Engineer: The target is the ribosomal subunit interface protein from Ralstonia: MVTHPVEVSFQDVPYSDAIQAAVSRFAARLDRLRCGITRCRAILTSGQATKRGPRCPFTAHIEVEIPGRRLVSDTVSDIDVHVALLGAFQDMVRAMQLAGPGG

The starting nanobody, numbered sequentially along its chain, is: EVQLVESGGGLVQAGGSLGLSCSASGLTFFLDLMGWYRQAPGKQREFVARIVFEDYKKYADTVKGRFTISRDNAKNTVYLQMNSLKPEDTAVYYCSSNWNRDTTYWGQGTLVTVSS

Modelled complex:
């Protein structure tokens, strides 16, 4: 259960209820790891497929606000948007662990 | 530290069905991406199916409609149900886990032989 805003920005990525649900589950997992999260946002982008080559990879990153700070994951790319999103989530977990308890 | 154990391989006639299981142990609470790959003799390991999170599934085109990946989080187990098997499905099937984006864990594999 999540008590703060959870947002997904679909930038040149088709909207997906499934992705929205996945990010909500991410946010709930992050809350279990750390109290005090005030906002969680996932940003998904895509290059449009062009006639010159294979489809451009999707990219994802996650932003988390806590009192006094904002944590931003590395940007992760993959041809599968779900894999990119998972990688960004995993990177955010690592970033939260490196920031230490409470901070 | 994640340990994956496949089971369920064997000999089956073409057109038959077979279910594979993959039990995960160790640090398993981040098993958000699980998958199956296969390797036939003389060929490179190829993607078969993966499940991301609880139910985001993807399949290789060659198995779509015949294979189903699923998971049981209470048992830390991922399944591959293989229906309408063909001789070209003969391979060693490997379970994979990607709990860290830079690290993939593999099982030792289970052999599936589909006879004509």
């Amino acid at each position: 259960m999540v008590t703060h805003p959870v947002e997904v920005s679909f930038q040149d990525v088709p909207y997906s209820d499934a992705i929205q649900a996945a990010v909500s589950r991410f946010a709930a997992r992050l809350d279990r790891l750390r109290c005090g999260i005030t906002r969680c946002r996932a940003i998904l982008t895509s290059g449009q497929a062009t006639k010159r080559g294979p489809r451009c990879p999707f990219t994802a990153h996650i932003e988390v606000e806590i009192p006094g700070r904002r944590l931003v994951s590395d940007t992760v790319s993959d041809i599968d948007v779900h894999v990119a999103l998972l990688g960004a989530f995993q990177d955010m977990v690592r970033a939260m662990q490196l920031a230490g308890p409470g901070g | 530290e994640v340990q994956l154990v496949e089971s369920g391989g064997g000999l089956v006639q073409a057109g038959g069905s077979l279910g594979l299981s993959c039990s995960a142990s160790g640090l398993t609470f981040f098993l958000d991406l699980m998958g199956w790959y296969r390797q036939a003799p003389g060929k490179q390991r190829e993607f078969v199916a993966r499940i991301v999170f609880e139910d985001y599934k993807k399949y290789a085109d060659t198995v779509k409609g015949r294979f189903t990946i699923s998971r049981d989080n209470a048992k830390n187990t991922v399944y591959l149900q293989m229906n309408s098997l063909k001789p070209e499905d003969t391979a060693v099937y490997y379970c994979s886990s990607n709990w860290n984006r830079d690290t993939t864990y593999w099982g030792q594999g289970t052999l599936v032989t589909v006879s004509s």

Analyst: All structures and binding effects here are computed rather than measured, so they may be mistaken.

Engineer: The first step is F53K in the binder's CDR2. The starting design has no reliable pose, so Phe53 has no known partners. If I introduce F53K, does predicted binding go down?

Analyst: Yes, it drops. The variant has no reliable pose either, so contacts cannot explain why. Phe53 stays.

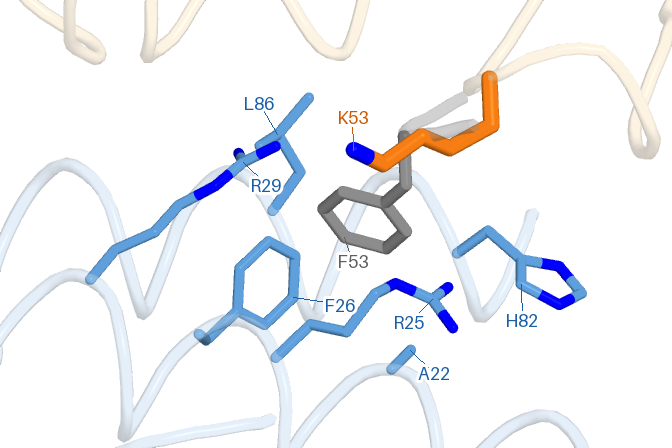
F53K, with the old side chain gray, the new one orange, and target residues including Phe26, Arg29 and Leu86 blue. These views use one predicted model apiece and draw its polar contacts as dashes; only those that persist from model to model count as bonds in the text.

Engineer: Still without a pose to go on, does F30W/N100T, in CDR1 and CDR3, reduce the binder's predicted affinity?

Analyst: No, it raises it, and this becomes the best design so far. A pose emerges in which binder Thr100 rests against target Arg94, while Trp30 has no consistent partner. Either mutation could be responsible, and both carry forward.

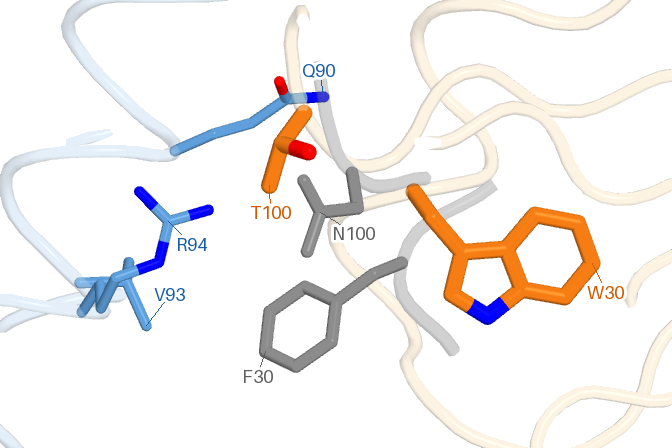
F30W/N100T, with target Gln90, Val93 and Arg94.

Engineer: Binder Asn98, in CDR3, has a backbone hydrogen bond with target Gln90. Assume N98Q is introduced. Is binding predicted to drop?

Analyst: No, it's predicted to stay about level. Gln98 keeps the bond, and binder Trp99 picks up contact with target Val93. Swapping one amide for another probably disturbs little. Asn98 is retained.

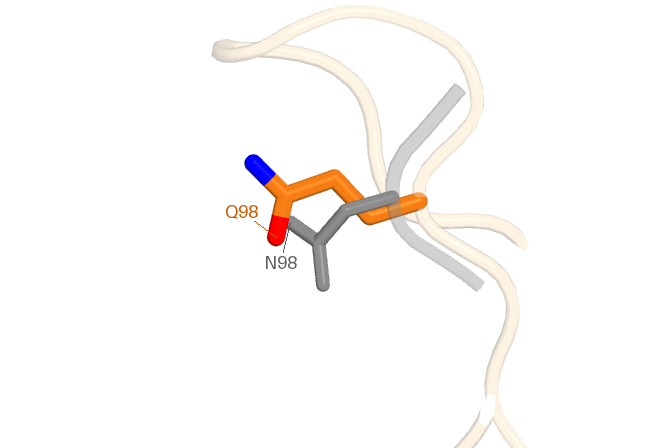
N98Q, with no target residue near enough to be drawn.

Engineer: Binder Thr28, in CDR1, has no lasting contact with the target. Does T28I represent an improvement in predicted binding?

Analyst: Yes, an improvement, and it is kept. Ile28 only grazes target Val93 and Gln97. A nonpolar side chain may suit the edge of the site, though such light contact hardly explains the gain.

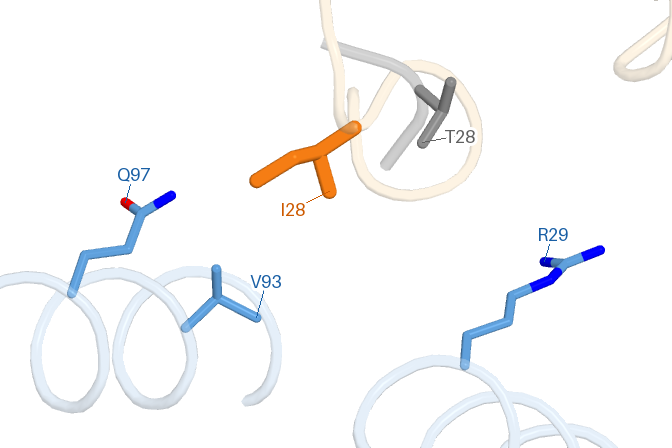
T28I, with target Arg29, Val93 and Gln97.

Engineer: Binder Leu33, in CDR1, lies against target Leu86, and Asn98 bonds to target Gln90. Can L33V/N98S be regarded as beneficial for modelled binding?

Analyst: No, it is highly detrimental and is dropped. No dependable pose remains. Valine may be too short to reach target Leu86, or serine may support CDR3 less well, but this step cannot separate the two.

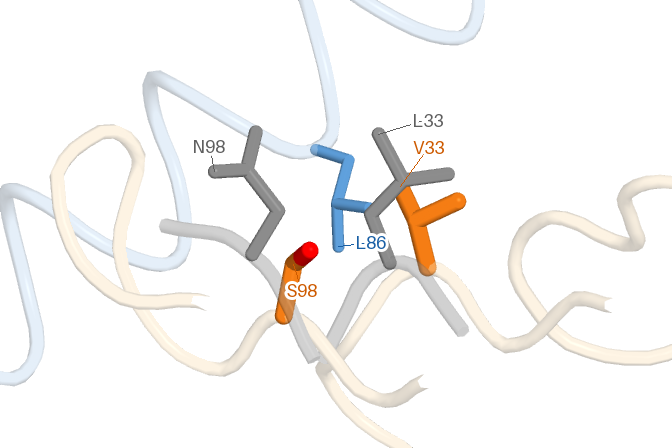
L33V/N98S, with target Leu86.

Engineer: Binder Tyr56, in CDR2, contacts target Ala18 and His82. Arg101, in CDR3, forms salt bridges with target Asp74 and Asp91 and leans on Val76. What's the predicted effect of Y56S/R101M on binding, in brief?

Analyst: Strongly negative, so neither is kept. The binder again lacks a clear pose. Methionine cannot pair with the aspartates, and serine has no ring to pack with, so either loss could matter.

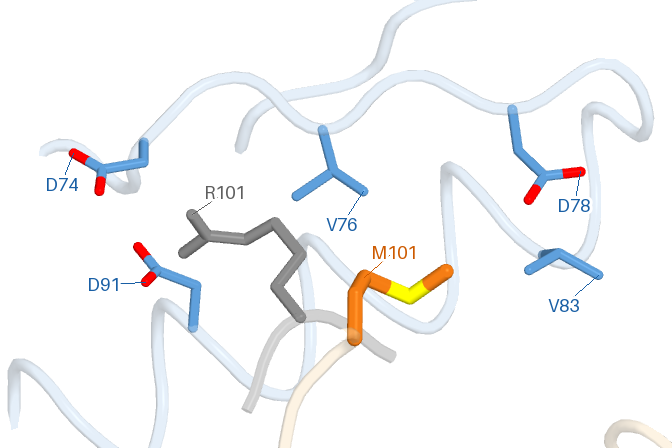
R101M, with the variant laid onto the earlier design's pose beside target Asp74, Val76 and Asp91.

Engineer: So if I introduce Y56H alone, replacing that ring beside target Ala18 and His82, does predicted binding go down?

Analyst: No, it holds about steady. Binder His56 packs against target Asp80 and His82 and hydrogen-bonds to both, which may offset leaving Ala18. The best design so far keeps Tyr56.

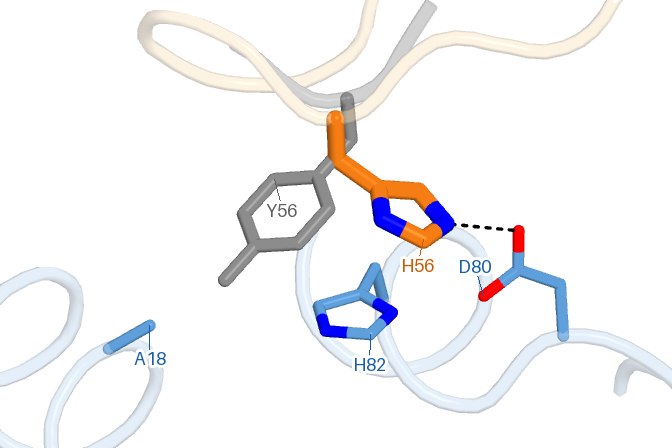
Y56H, with target Ala18, Asp80 and His82.

Engineer: By now binder Trp30 lies against target Phe26 and Arg29, while Thr100 just brushes target Gln90. Does W30D/T100E reduce predicted affinity?

Analyst: Yes, it reduces it, and the pair is discarded. Asp30 forms salt bridges with target Arg29 and Arg32, and binder Leu31 also reaches Arg29. Glu100 only skims target Arg94, and binder Arg101 loses its bridge to target Asp91. The new charge pairs apparently don't make up for the lost ring and bridge, though neither mutation can be blamed alone.

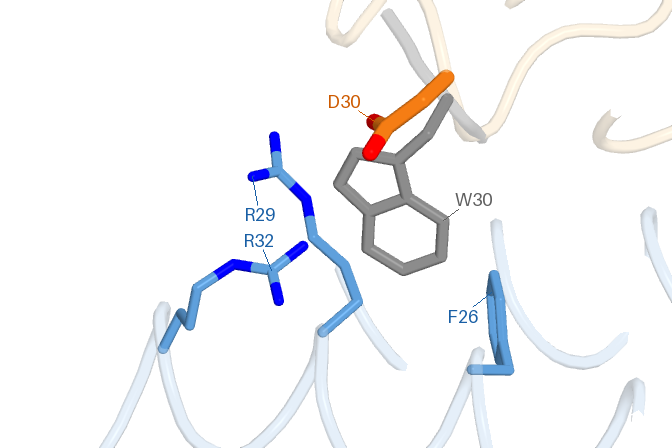
W30D, with target Phe26, Arg29 and Arg32.

Engineer: Binder Tyr56 still touches target Ala18 and His82, and Asp102 in CDR3 has no regular partner. Assume Y56K/D102P is introduced. Is binding predicted to drop?

Analyst: Yes, it's predicted to drop sharply, so both are left behind. There is no trustworthy pose to inspect. Losing the ring might hurt, or proline might distort CDR3.

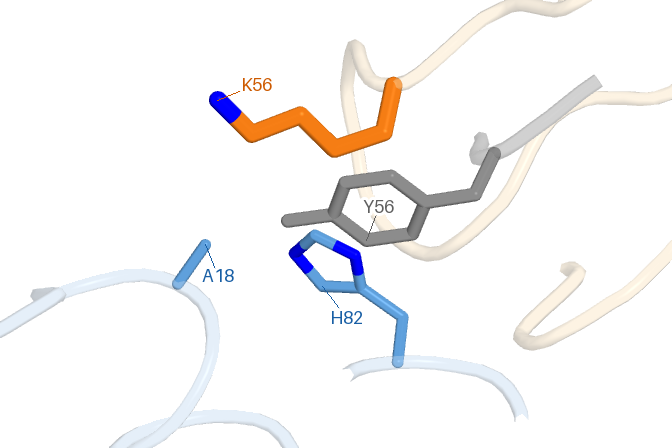
Y56K, with target Ala18 and His82.

Engineer: Binder Arg50, in CDR2, makes a salt bridge with target Asp80. Does R50Y represent an improvement in computed binding?

Analyst: Yes, an improvement, making it the best design so far. Tyr50 hydrogen-bonds to target Asp80 and packs against Val83, while binder Tyr56 gains packing and a hydrogen bond with Asp80. Tyrosine seems to serve both the acid and its nonpolar neighbor, which may be worth more than the salt bridge.

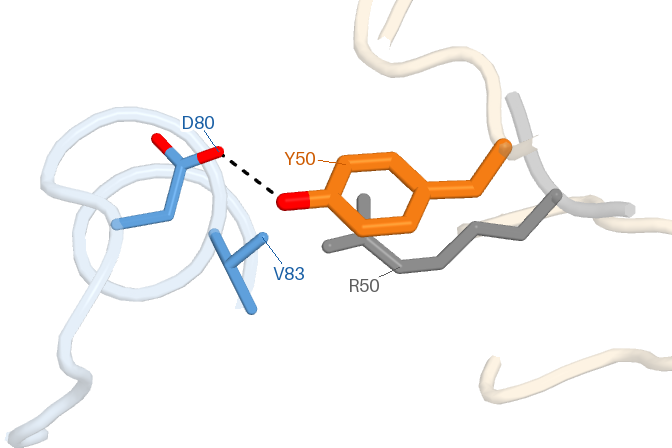
R50Y, with target Asp80 and Val83.

Engineer: Binder Tyr56 now bonds to target Asp80 and sits against it and His82. In this setting, can Y56H be regarded as beneficial for predicted binding?

Analyst: No, it is essentially inconsequential. His56 keeps those contacts and adds a hydrogen bond to target His82. The two polar rings appear to do much the same job, and Tyr56 stays.

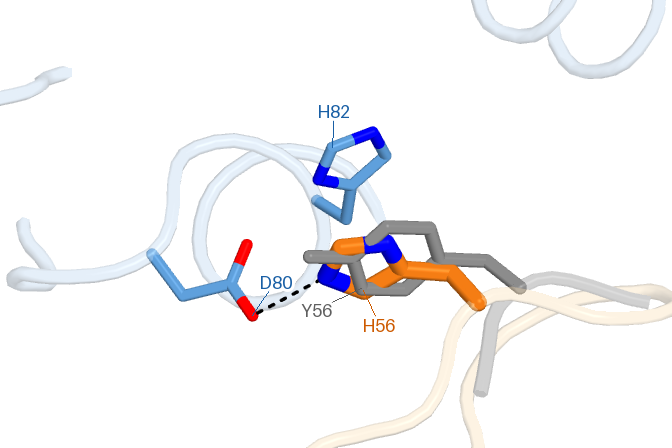
Y56H, with target Asp80 and His82.

Engineer: Binder Ile28 lightly touches target Val93 and Gln97, and Leu33 rests on target Leu86. Binder Asn98 bonds to target Gln90, and Thr100 grazes target Gln90 and Arg94. What's the predicted effect of I28R/L33W/N98R/T100D on binding?

Analyst: Strongly negative, and none is kept. Arg28, Arg98 and Asp100 only brush target Gln90, and Trp33 scarcely meets target Val83 and Leu86. Binder Phe53 gains target Phe26, but binder Leu31 loses its packing against target Phe89, Gln90 and Val93. The added bulk may unseat CDR1, though no single mutation is isolated.

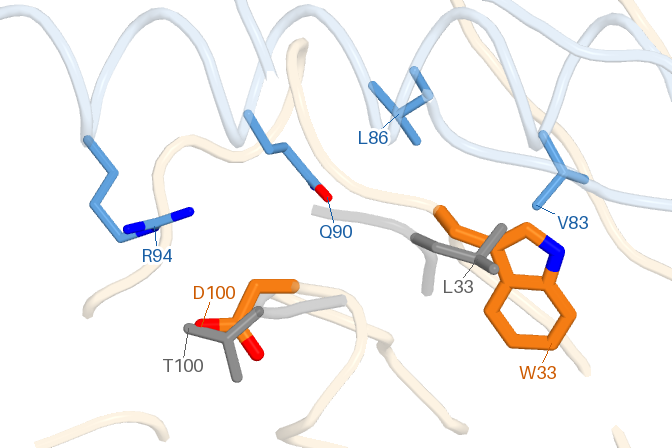
L33W/T100D, with target Val83, Leu86, Gln90 and Arg94.

Engineer: Binder Leu31, in CDR1, nestles among target Phe26, Phe89, Gln90 and Val93, with a backbone hydrogen bond to Gln90. If I introduce L31F, does predicted binding go down?

Analyst: Yes, it drops, so Leu31 stays. Phe31 keeps the bond and still meets target Phe26 and Val93, but its other packing shifts to target Arg29 and Leu33. Binder Phe53 trades target Phe89 for Phe26, and binder Arg101 loses a backbone hydrogen bond to target Gln90. The ring is probably too large to sit where leucine does.

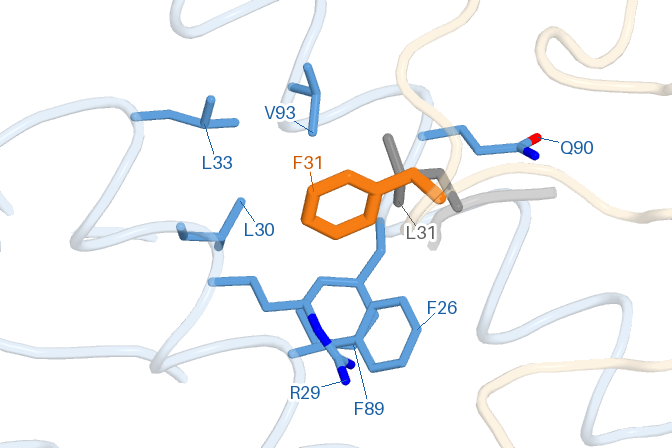
L31F, with target residues including Phe26, Arg29, Phe89, Gln90 and Val93.

Engineer: Binder Trp30 covers target Phe26 and Arg29. Does W30R reduce the expected affinity?

Analyst: Yes, it reduces it greatly, and Trp30 remains. Arg30 puts a positive charge next to target Arg29. Binder Leu31 loses its bond to target Gln90 and its packing there and on Val93, although binder Phe53 gains target Phe26. Repulsion and the missing aromatic surface plausibly dislodge this part of CDR1.

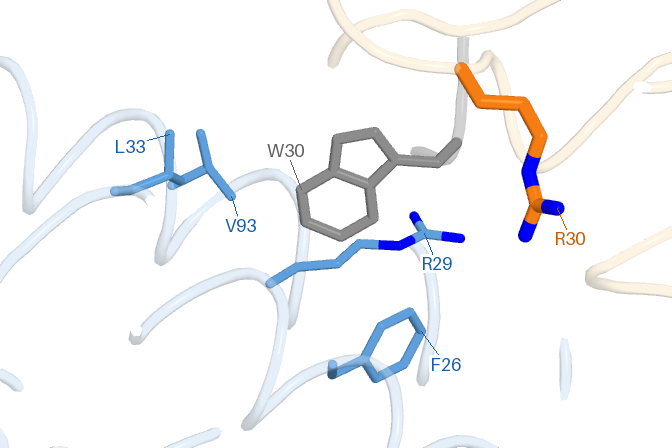
W30R, with target Phe26, Arg29, Leu33 and Val93.

Engineer: Binder Tyr56 has its hydrogen bond to target Asp80 and contacts Asp80 and His82. Assume Y56F is introduced. Is binding predicted to drop?

Analyst: No, it's predicted to stay roughly level. Phe56 gives up the bond and settles against target Ala18 and His82. Binder Trp30 gains target Leu33, and binder Phe53 gains target Phe26. A ring beside His82 seems to matter more than the hydrogen bond. The mutation is not adopted.

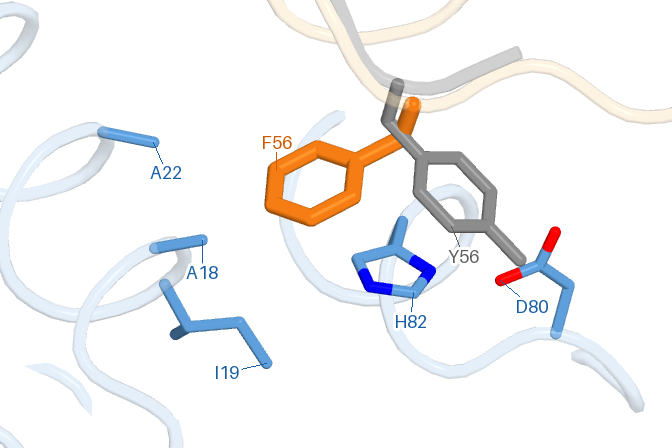
Y56F, with target residues including Ala18, Asp80 and His82.

Engineer: Binder Thr103, in CDR3, makes no persistent target contact. Does T103R represent an improvement in predicted binding?

Analyst: No, it is neither clearly better nor worse. Arg103 finds no stable partner either, presumably because it lies outside the interface. Thr103 stays.

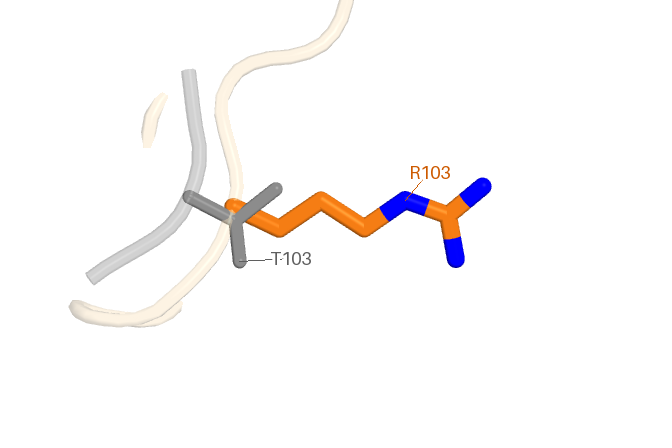
T103R, with no target residue close enough to show.

Engineer: Binder Asp32, in CDR1, skims target Leu86 and Gln90, while Lys58, in CDR2, has no regular partner. Tyr56 engages target Asp80 and His82, and Asn98 bonds to target Gln90. Can D32A/Y56H/K58N/N98Q be regarded as beneficial for modelled binding?

Analyst: Yes, it is beneficial, and all four carry forward. Ala32 touches the same residues lightly, Asn58 remains unpartnered, and Gln98 keeps the backbone bond. His56 hydrogen-bonds to target Asp80 and His82 and packs against the latter, while binder Trp99 loses a backbone bond to target Gln90.

These contacts don't explain the gain. Y56H and N98Q are each neutral alone in earlier steps, which hints at the other two mutations or the combination. Removing a charge beside the target's nonpolar Leu86 could help, but no step isolates that.

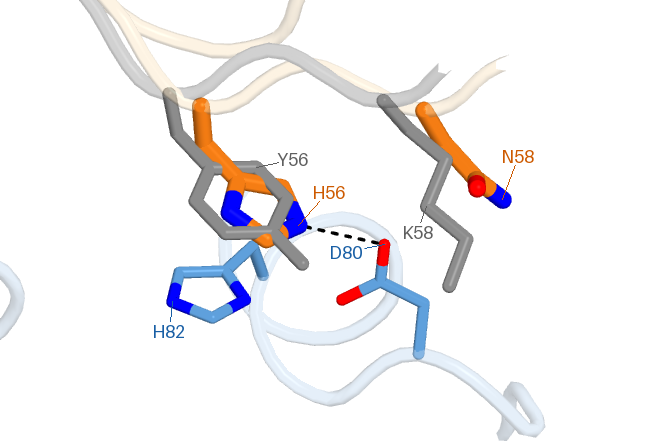
Y56H/K58N, with target Asp80 and His82.

Engineer: Binder Trp30 rests on target Phe26 and Arg29, and Phe53 sits among target Ala22, His82, Leu85, Leu86 and Phe89. What's the predicted effect of W30R/F53D on binding?

Analyst: Negative, so neither is kept. Asp53 forms salt bridges with target Arg25 and Arg29. Arg30 has a backbone bond to target Arg29 and packs against it and Arg32, close to the latter's positive charge. Binder Ile28, Leu31 and Leu33 gain target Leu33, Arg29 and Val83 respectively, but Leu31 loses its packing on target Phe89, Gln90 and Val93. Together the mutations seem to exchange well-fitted nonpolar contacts for less useful charged ones.

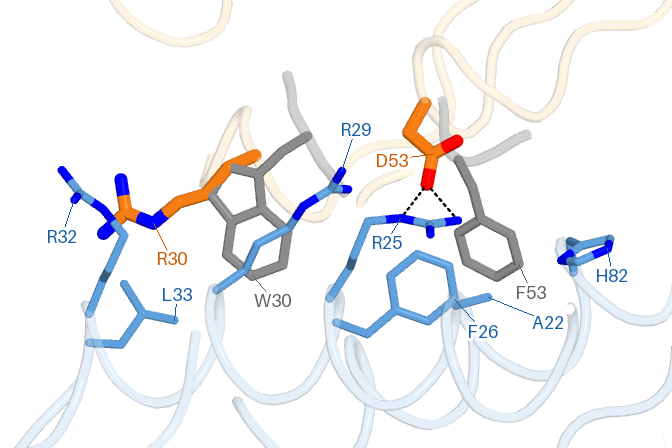
W30R/F53D, with target residues including Arg25, Phe26, Arg29 and Arg32.

Engineer: Which design is best overall?

Analyst: The one carrying T28I/F30W/D32A/R50Y/Y56H/K58N/N98Q/N100T. It is predicted to bind far better than the start, with a confidently modelled interface. Its sequence is: EVQLVESGGGLVQAGGSLGLSCSASGLIFWLALMGWYRQAPGKQREFVAYIVFEDHKNYADTVKGRFTISRDNAKNTVYLQMNSLKPEDTAVYYCSSQWTRDTTYWGQGTLVTVSS

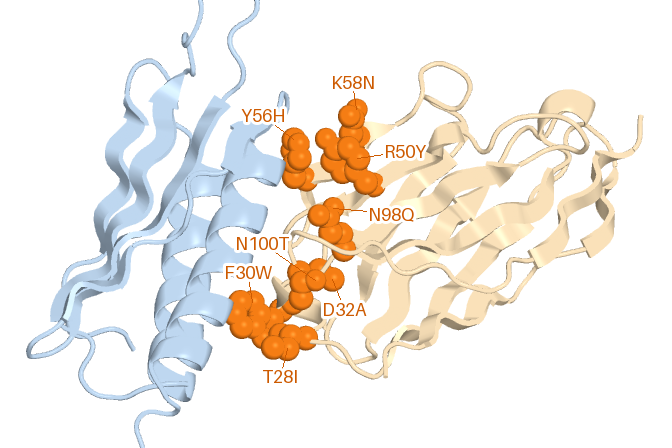
The whole final complex, with the target pale blue, the binder pale orange, and side chains that differ from the start as orange spheres.

Engineer: What does this target want from a binder?

Analyst: The predictions favor a hydrophobic center laid against the target's helices. That means a large aromatic at binder position 30 for target Phe26 and Arg29, and leucine at 31 for target Phe89, Gln90 and Val93. Binder Val52 and Phe53 cover the patch around target His82 and Leu86. Tyrosine at 50 suits target Asp80 and Val83, while 56 accepts tyrosine, histidine or phenylalanine.

Polar contacts complete the modelled site. Binder Leu31 and Gln98 make backbone hydrogen bonds with target Gln90, and either amide serves at 98. Binder Glu54 pairs with target Arg25 and Arg29, and binder Arg101 with target Asp74, although no step tests either charge alone.

The predictions disfavor arginine at 30, phenylalanine at 31 and lysine at 53. They also go against aspartate at 30 or 53, resizing binder Leu33 and removing the ring at 56, though that evidence comes only from combined mutations. Above all, they favor preserving the central packing over trading it for new salt bridges.